The surface our binder covers is mostly beta sheet: an edge strand of the target, and beside it a patch of aromatic rings with arginines nearby. The target is phenylacetic acid degradation protein b, from Gemmatimonadetes.

Here is its sequence: MSGNGQVYEVFARKKRADRFEHVGAVSAPNEQLARVYAWQTYDEAKWFEMTVAPRDAFAAVNRPQAPFTLGDPGGRAPADSR

And here is our starting minibinder, 79 residues long: SRYYPELGATAEVIPEGIVNIHFPDMTAFVRVEEDGRRVTAYILALSNDGRPVPLSRRLLERIADVAIEEVARKRAEAQ

Predicted structure:
């Protein structure tokens, strides 16, 4: 079953007026079961509302680390010198 | 936490390494991961009702830069 390992991040709030907070993650084959597993797993607090999102829904932005830009010893300005 | 005027939002580092970027009508949840020479920000925005909010690539990049900066700032404070 290819869906067994899909990770869902879990978000919850204690009151309707509260912001959602990230509380953890669960593995589930689909969102409906992820929601059930989330309620079962994070049951030590009294949550008013809980929602899940697949980890695949997170958008990725990549950046180089400034201290690790080594390896470009002969770089030069782009040919376009405007 | 720290207010970032260029976003109109407040950044907050949570102990598990999540950065919350609080906008008036939504929160962007950012996991910042380092892998060798690169840093990756994984971003999901939820409205205050808990629904996903689609974000432009430009806004995603601005959120990522703020989250990475805030993680670095909090690490410096902890030393």
């Amino acid at each position: 079953m290819s869906g067994n390992g899909q990770v869902y991040e879990v978000f919850a709030r204690k009151k309707r007026a509260d912001r959602f907070e990230h509380v953890g993650a669960v593995s589930a084959p689909n969102e409906q079961l992820a929601r059930v597993y989330a309620w079962q797993t994070y049951d030590e607090a009294k949550w008013f509302e809980m929602t899940v999102a697949p980890r695949d829904a997170f958008a990725a932005v990549n950046r180089p680390q400034a201290p690790f830009t080594l390896g470009d010893p002969g770089g030069r300005a782009p040919a376009d010198s405007r | 936490s720290r207010y970032y005027p260029e976003l109109g939002a407040t950044a907050e580092v949570i102990p598990e390494g999540i950065v919350n970027i609080h906008f008036p009508d939504m929160t962007a949840f950012v996991r910042v991961e380092e892998d060798g020479r690169r840093v990756t920000a994984y971003i999901l925005a939820l409205s205050n009702d808990g629904r996903p909010v689609p974000l432009s690539r430009r806004l995603l990049e601005r959120i990522a830069d703020v989250a990475i900066e805030e993680v670095a700032r909090k690490r410096a404070e902890a030393q």

The binder's fifth strand pairs with the target's edge, from Ala59 to Arg63. Its helix lies over that seam, and its sheet meets the target's Phe11, Phe20 and Phe58. Nobody has measured affinity here; every structure and every outcome is a computed prediction. At each step we make one swap and compare it with the reference, the best design so far.

We begin in the binder's helix with Glu61→Trp. The glutamate only grazes the target's Val61 and Arg63. Predicted binding worsens. The tryptophan does settle against both residues, so more contact is not enough. Perhaps an acid simply suits the neighborhood of that arginine better.

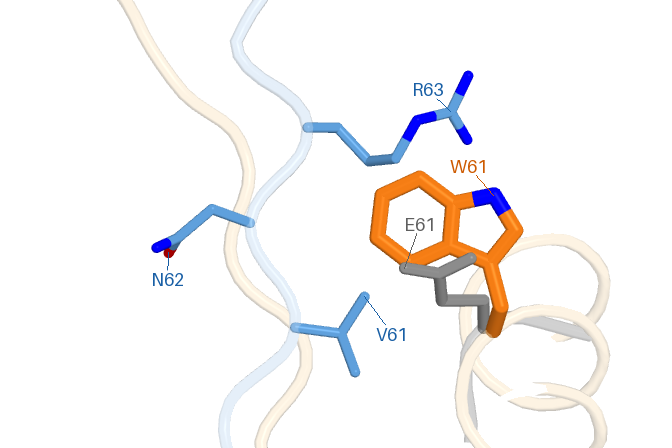
Binder Glu61→Trp near target Val61, Asn62 and Arg63, with the old side chain gray, the new one orange and the target's residues blue. Each close-up shows one of several predicted models, with close polar atoms joined by dashes; the discussion ignores those that don't recur across predictions.

Now Ile43→Asp, in the pairing strand, where the isoleucine's backbone hydrogen-bonds to the target's Ala59. The computed verdict is a large loss. The variant cannot be placed on the target with confidence. Aspartate is a poor strand former, and its charge is probably unwelcome in this greasy seam.

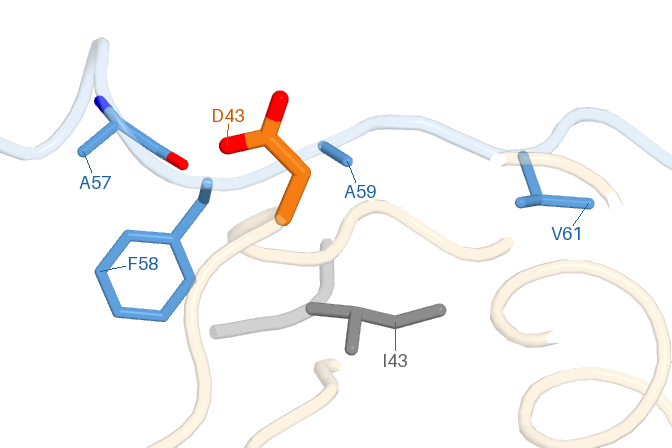
Ile43→Asp, overlaid on the earlier pose, with target Ala57, Phe58, Ala59 and Val61.

Take Arg37→Phe, in the loop leading into that strand. The arginine bonds to the target's Gln65, backbone to backbone. The result is predicted to bind about as tightly as the reference. Phenylalanine makes the same bond, which suggests the main chain does the work here.

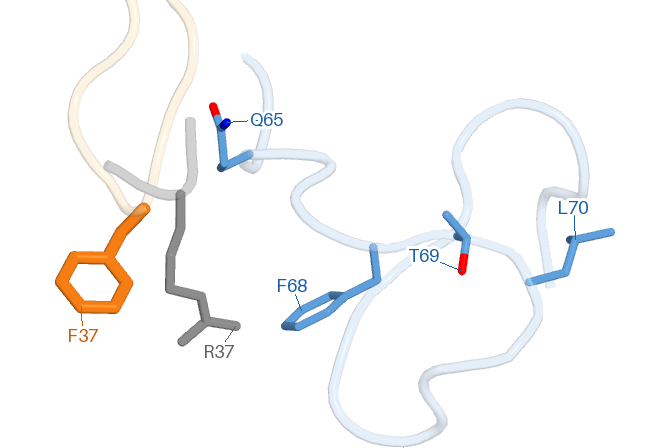
Arg37→Phe with target Gln65, Phe68, Thr69 and Leu70.

Farther along the strand comes Leu46→Trp. The leucine rests on the target's Phe11. This swap severely compromises predicted affinity. Tryptophan still meets Phe11 and reaches Thr51 too, but I suspect its rigid double ring is too bulky for the space.

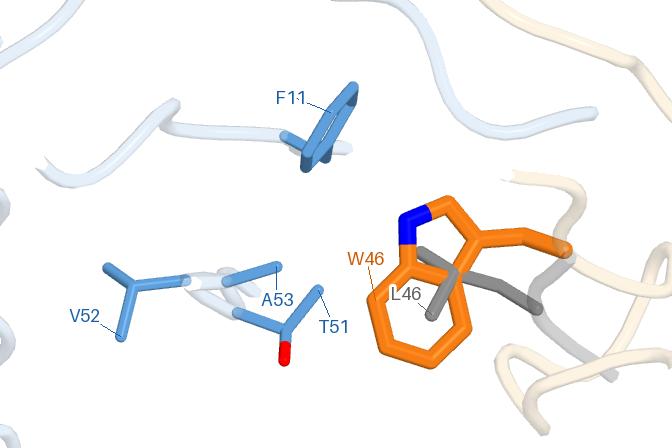
Leu46→Trp with target Phe11, Thr51, Val52 and Ala53.

We move to the binder's fourth strand for Phe29→Leu. This ring nestles among the target's Phe11, Phe20, Glu21 and His22. In the variant, the modelled hold on the target is far weaker. No reliable pose emerges. Leucine is hydrophobic too, so the ring's size and flat shape probably matter.

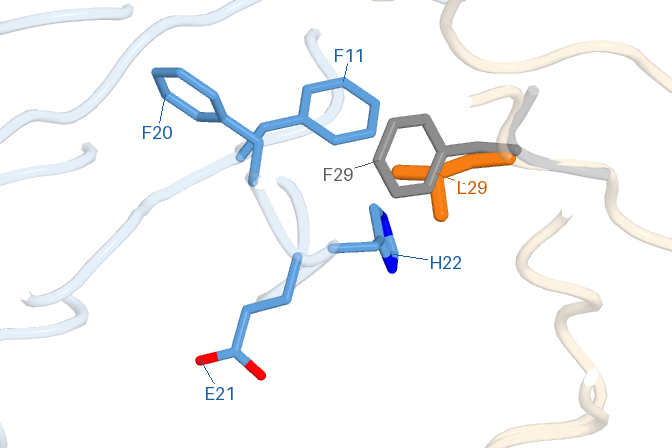
Phe29→Leu, overlaid on the earlier pose, with target Phe11, Phe20, Glu21 and His22.

We replace that same ring with a flexible chain, Phe29→Met. Predicted binding worsens sharply. Methionine keeps in touch with the target's Phe11 and Phe20 but lets go of Glu21 and His22. It seems a poor substitute for a broad aromatic face.

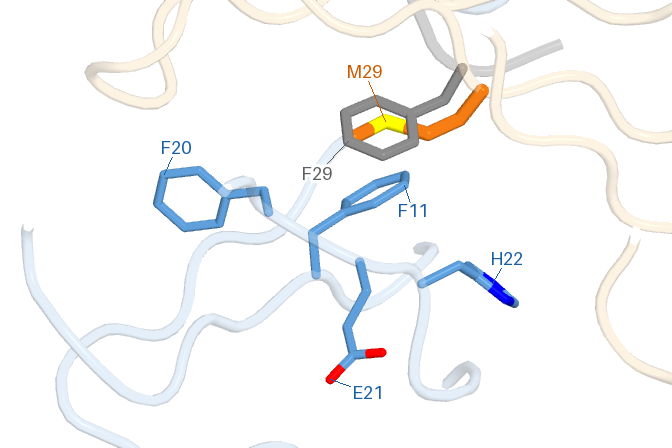
Phe29→Met with target Phe11, Phe20, Glu21 and His22.

Next is His22→Tyr. This is the binder's own His22, in its third strand, lying against the target's Arg19. The computed verdict is a gain, and this design becomes the reference. Tyrosine lies against the same arginine, so the contacts alone don't explain the improvement.

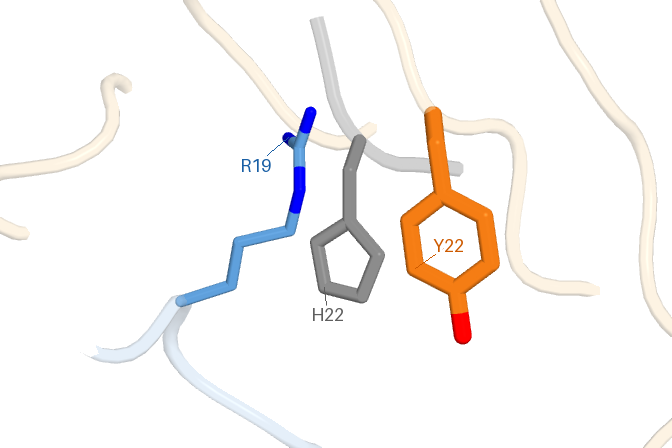
Binder His22→Tyr with target Arg19.

With Tyr22 in place, consider Ile18→Glu, on the same strand. The isoleucine just brushes the target's His22. The result is predicted to bind more tightly than the reference, so we carry it forward too. Glutamate hydrogen-bonds to that histidine, plausibly a better partner for its polar ring. Elsewhere, the binder's Arg38 picks up a hydrogen bond to the target's Asn62, while Phe29 slips off the histidine, so the benefit may not be purely local.

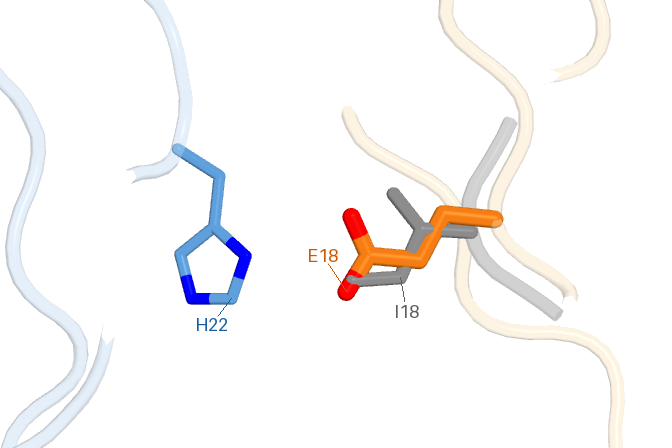
Binder Ile18→Glu with target His22.

Back in the pairing strand, we try Ala41→Asp. The alanine's backbone bonds to the target's Val61. The swap badly compromises predicted affinity. That bond survives, and aspartate even forms a salt bridge with the target's Arg63, but the whole binder shifts. Its Phe29 trades the target's Phe20 for His22, and its Arg37 loses the bond to Gln65. Fresh contacts with the target's Val61 and Arg55 don't compensate. Likely, the seam cannot take a charged group here without rearranging.

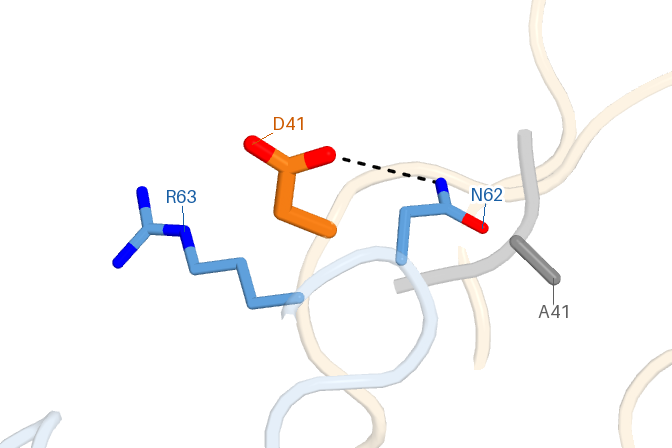
Ala41→Asp, with the old binder overlaid on the new pose, near target Asn62 and Arg63.

Now Phe29→Glu, where the ring currently touches the target's Phe11, Phe20 and Glu21. The variant's modelled hold is much weaker. We get no trustworthy placement. Putting an acid among aromatic rings, next to another glutamate, is presumably costly.

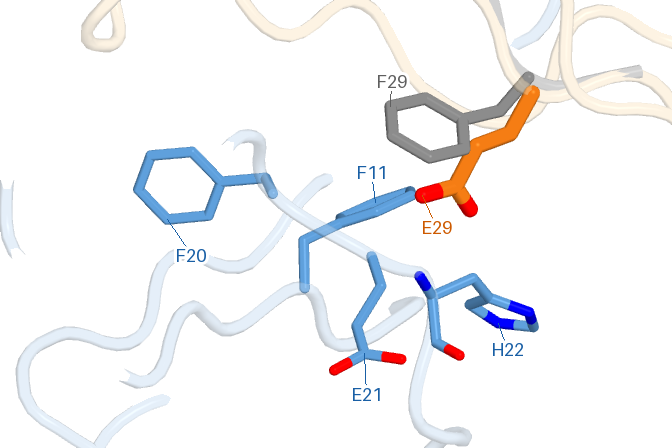
Phe29→Glu, overlaid on the earlier pose, with target Phe11, Phe20, Glu21 and His22.

In the loop after the pairing strand we make Gly50→His. The glycine sits at the fringe of the target's Phe20 and Thr51. Predicted binding worsens greatly. Histidine presses on both, but the binder's Met26 and Thr27 lose their hydrogen bonds to the target's Arg19, and its Asn48 loses its bond to Arg13. My reading is that a side chain here disturbs the surrounding polar network.

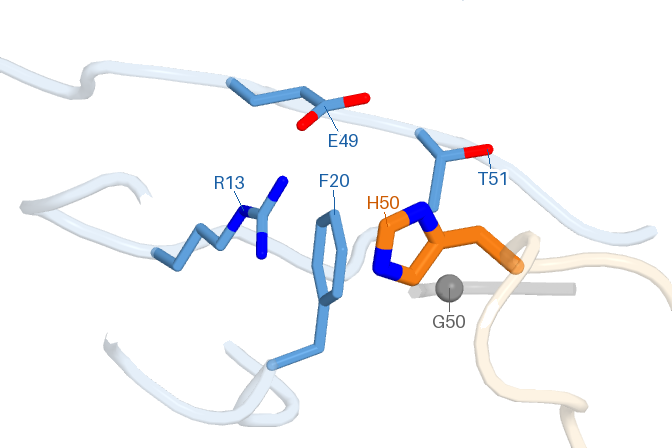
Gly50→His with target Arg13, Phe20, Glu49 and Thr51.

We return to the ring by the target's Phe11, Phe20 and Glu21 with Phe29→Thr. The computed verdict is a heavy loss. The complex has no dependable pose. Threonine suits a strand, but it is probably too short and polar to cover this patch.

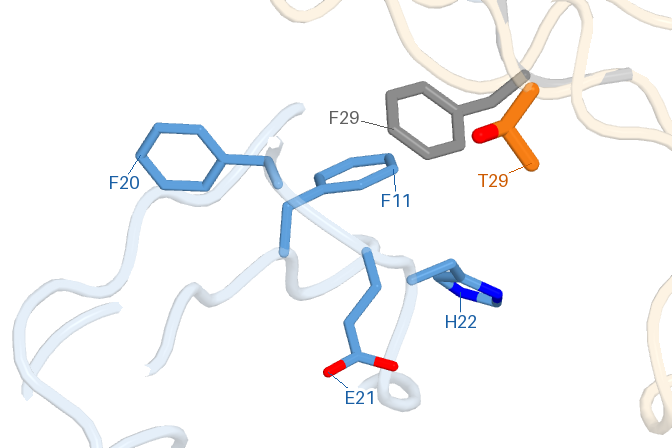
Phe29→Thr, overlaid on the earlier pose, with target Phe11, Phe20, Glu21 and His22.

Here is Phe29→Met again, at the same patch, now alongside the binder's Glu18 and Tyr22. The result is predicted to bind more loosely than the reference, though the penalty is smaller than before. This time methionine reaches the target's Phe11, Phe20 and Glu21, just as the ring does. Touching the same neighbors apparently isn't the same as fitting them.

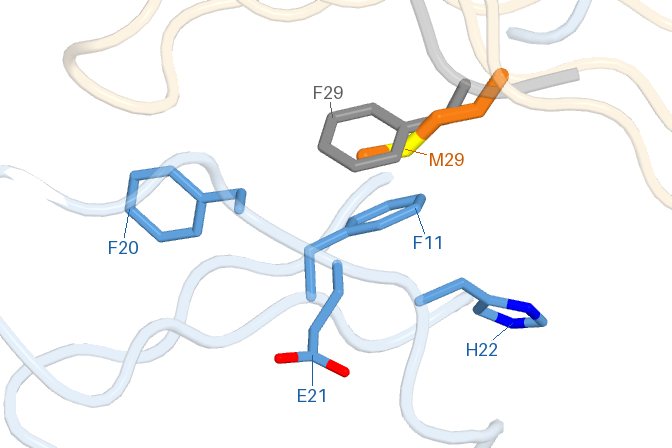
Phe29→Met in the updated binder, with target Phe11, Phe20, Glu21 and His22.

Next, Tyr22→Asp replaces the binder's ring that leans on the target's Arg19. This swap leaves predicted affinity about the same, and we keep tyrosine. Aspartate also lies against the arginine, so a ring is not required. Perhaps either an aromatic face or a negative charge suits arginine, though why histidine does less well remains unclear.

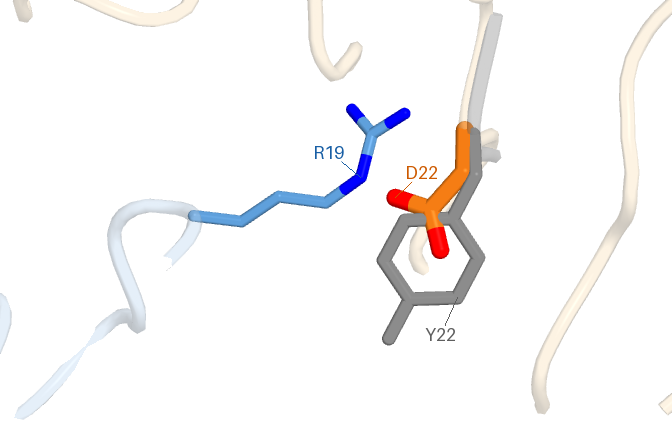
Binder Tyr22→Asp with target Arg19.

In the middle of the pairing strand we make Tyr42→Thr. The tyrosine covers the target's Phe58 and Ala60. The modelled hold on the target is far weaker. No convincing pose is found, probably because a short side chain leaves that hydrophobic surface uncovered.

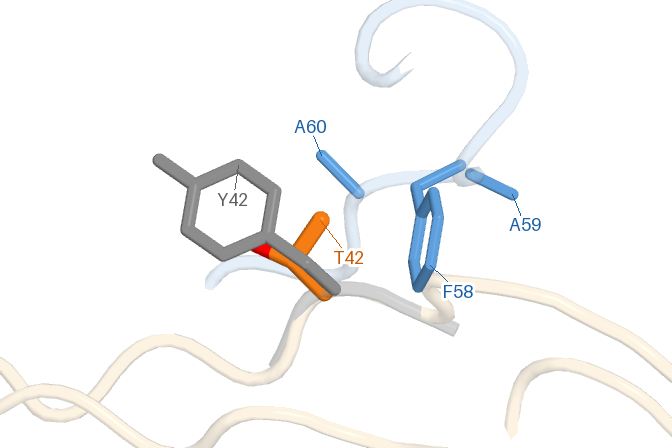
Tyr42→Thr, overlaid on the earlier pose, with target Phe58, Ala59 and Ala60.

Tyr42→Phe removes only the hydroxyl from that same side chain. Predicted binding holds. Phenylalanine covers the target's Phe58 and Ala60 as tyrosine does. Taken with threonine, this suggests the ring matters and the hydroxyl is optional. The reference keeps Tyr42.

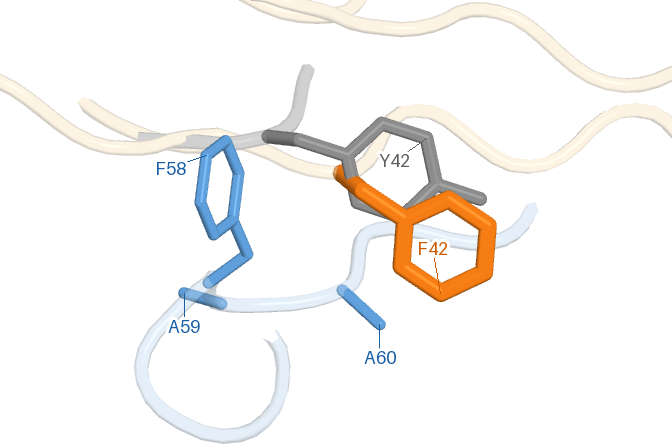
Tyr42→Phe with target Phe58, Ala59 and Ala60.

Now Val39→Leu, near the start of the strand. The valine bonds to the backbone of the target's Arg63 and also nestles against that residue. The computed verdict is neutral. Leucine keeps the backbone bond and leans on Gln65 instead, while the binder's Arg38 loses its bond to Asn62. There appears to be some slack at this end, and valine stays.

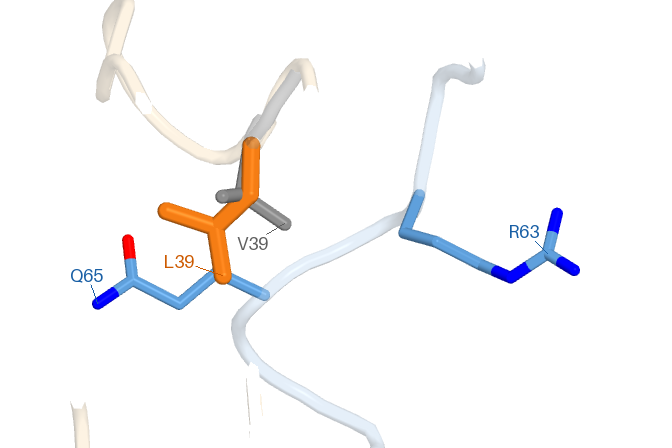
Val39→Leu, with the old binder overlaid on the new pose, near target Arg63 and Gln65.

Next door is Arg38→Lys, where the arginine hydrogen-bonds to the target's Asn62. The result is predicted to bind about as tightly as the reference, which stands. Lysine gives up the bond and only skims the target's Arg63, Pro64 and Gln65. So that bond probably contributes little, and is unlikely to explain the earlier gain with Glu18.

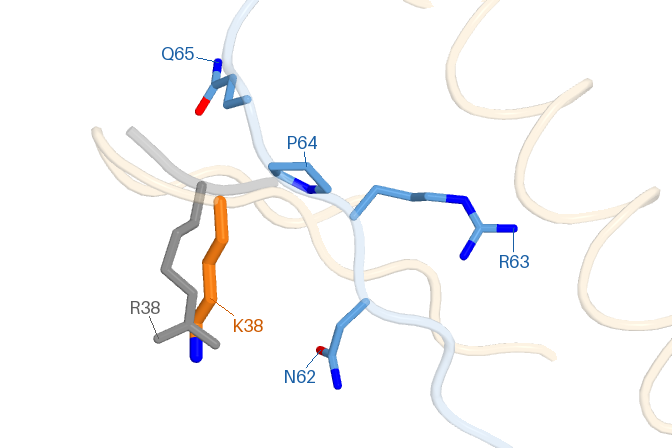
Arg38→Lys with target Asn62, Arg63, Pro64 and Gln65.

Consider Ile43→Tyr, again at the residue whose backbone pairs with the target's Ala59. The swap sharply compromises predicted affinity. Tyrosine keeps the bond and adds side-chain contact with Ala59, so the contacts offer no obvious cause. Since aspartate also fares badly, I infer that this position prefers a compact, branched hydrophobic residue.

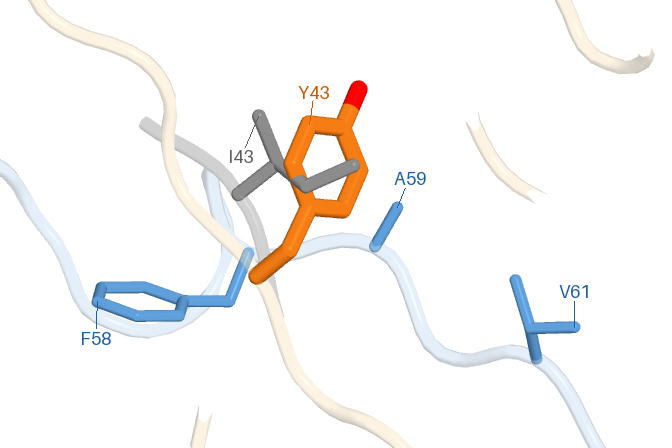
Ile43→Tyr with target Phe58, Ala59 and Val61.

The best design overall, then, carries Ile18→Glu + His22→Tyr. It is predicted to bind far better than the starting design, and its modelled interface is a confident one.

Here is its sequence: SRYYPELGATAEVIPEGEVNIYFPDMTAFVRVEEDGRRVTAYILALSNDGRPVPLSRRLLERIADVAIEEVARKRAEAQ

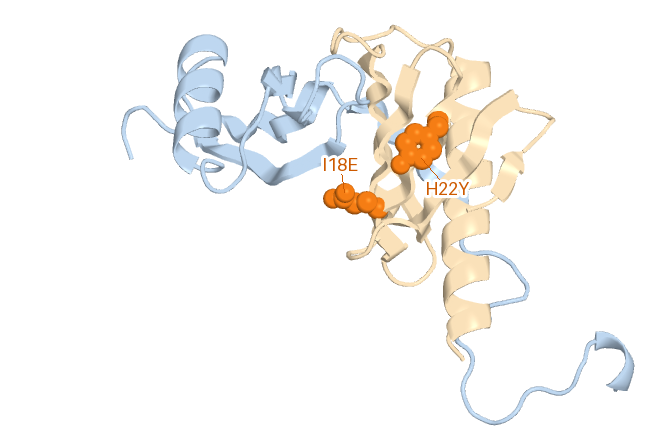
The final complex, with the target pale blue, the binder pale orange and the binder's changed side chains, Glu18 and Tyr22, as orange spheres.

So what does this target want? The predictions favor a binder strand paired with its Ala59, Val61 and Arg63, with small Ala41 and branched Ile43 along the seam. They favor phenylalanine at binder position 29, against the target's Phe11 and Phe20; an aromatic ring at 42, over Phe58 and Ala60; and leucine rather than tryptophan at 46. Glycine at 50 appears to leave room for the hydrogen bonds to the target's Arg13 and Arg19.

The predicted gains come from the binder's third strand: glutamate at 18 to meet the target's His22, and tyrosine at 22 beside Arg19, where aspartate does about as well. Binder positions 37, 38 and 39 tolerate the swaps we have seen.

What the predictions discourage is putting acids into the seam, giving up either central ring, and adding bulk at binder positions 43, 46, 50 or 61. On this surface, an extra contact often comes with weaker modelled binding, so ask first whether the side chain fits.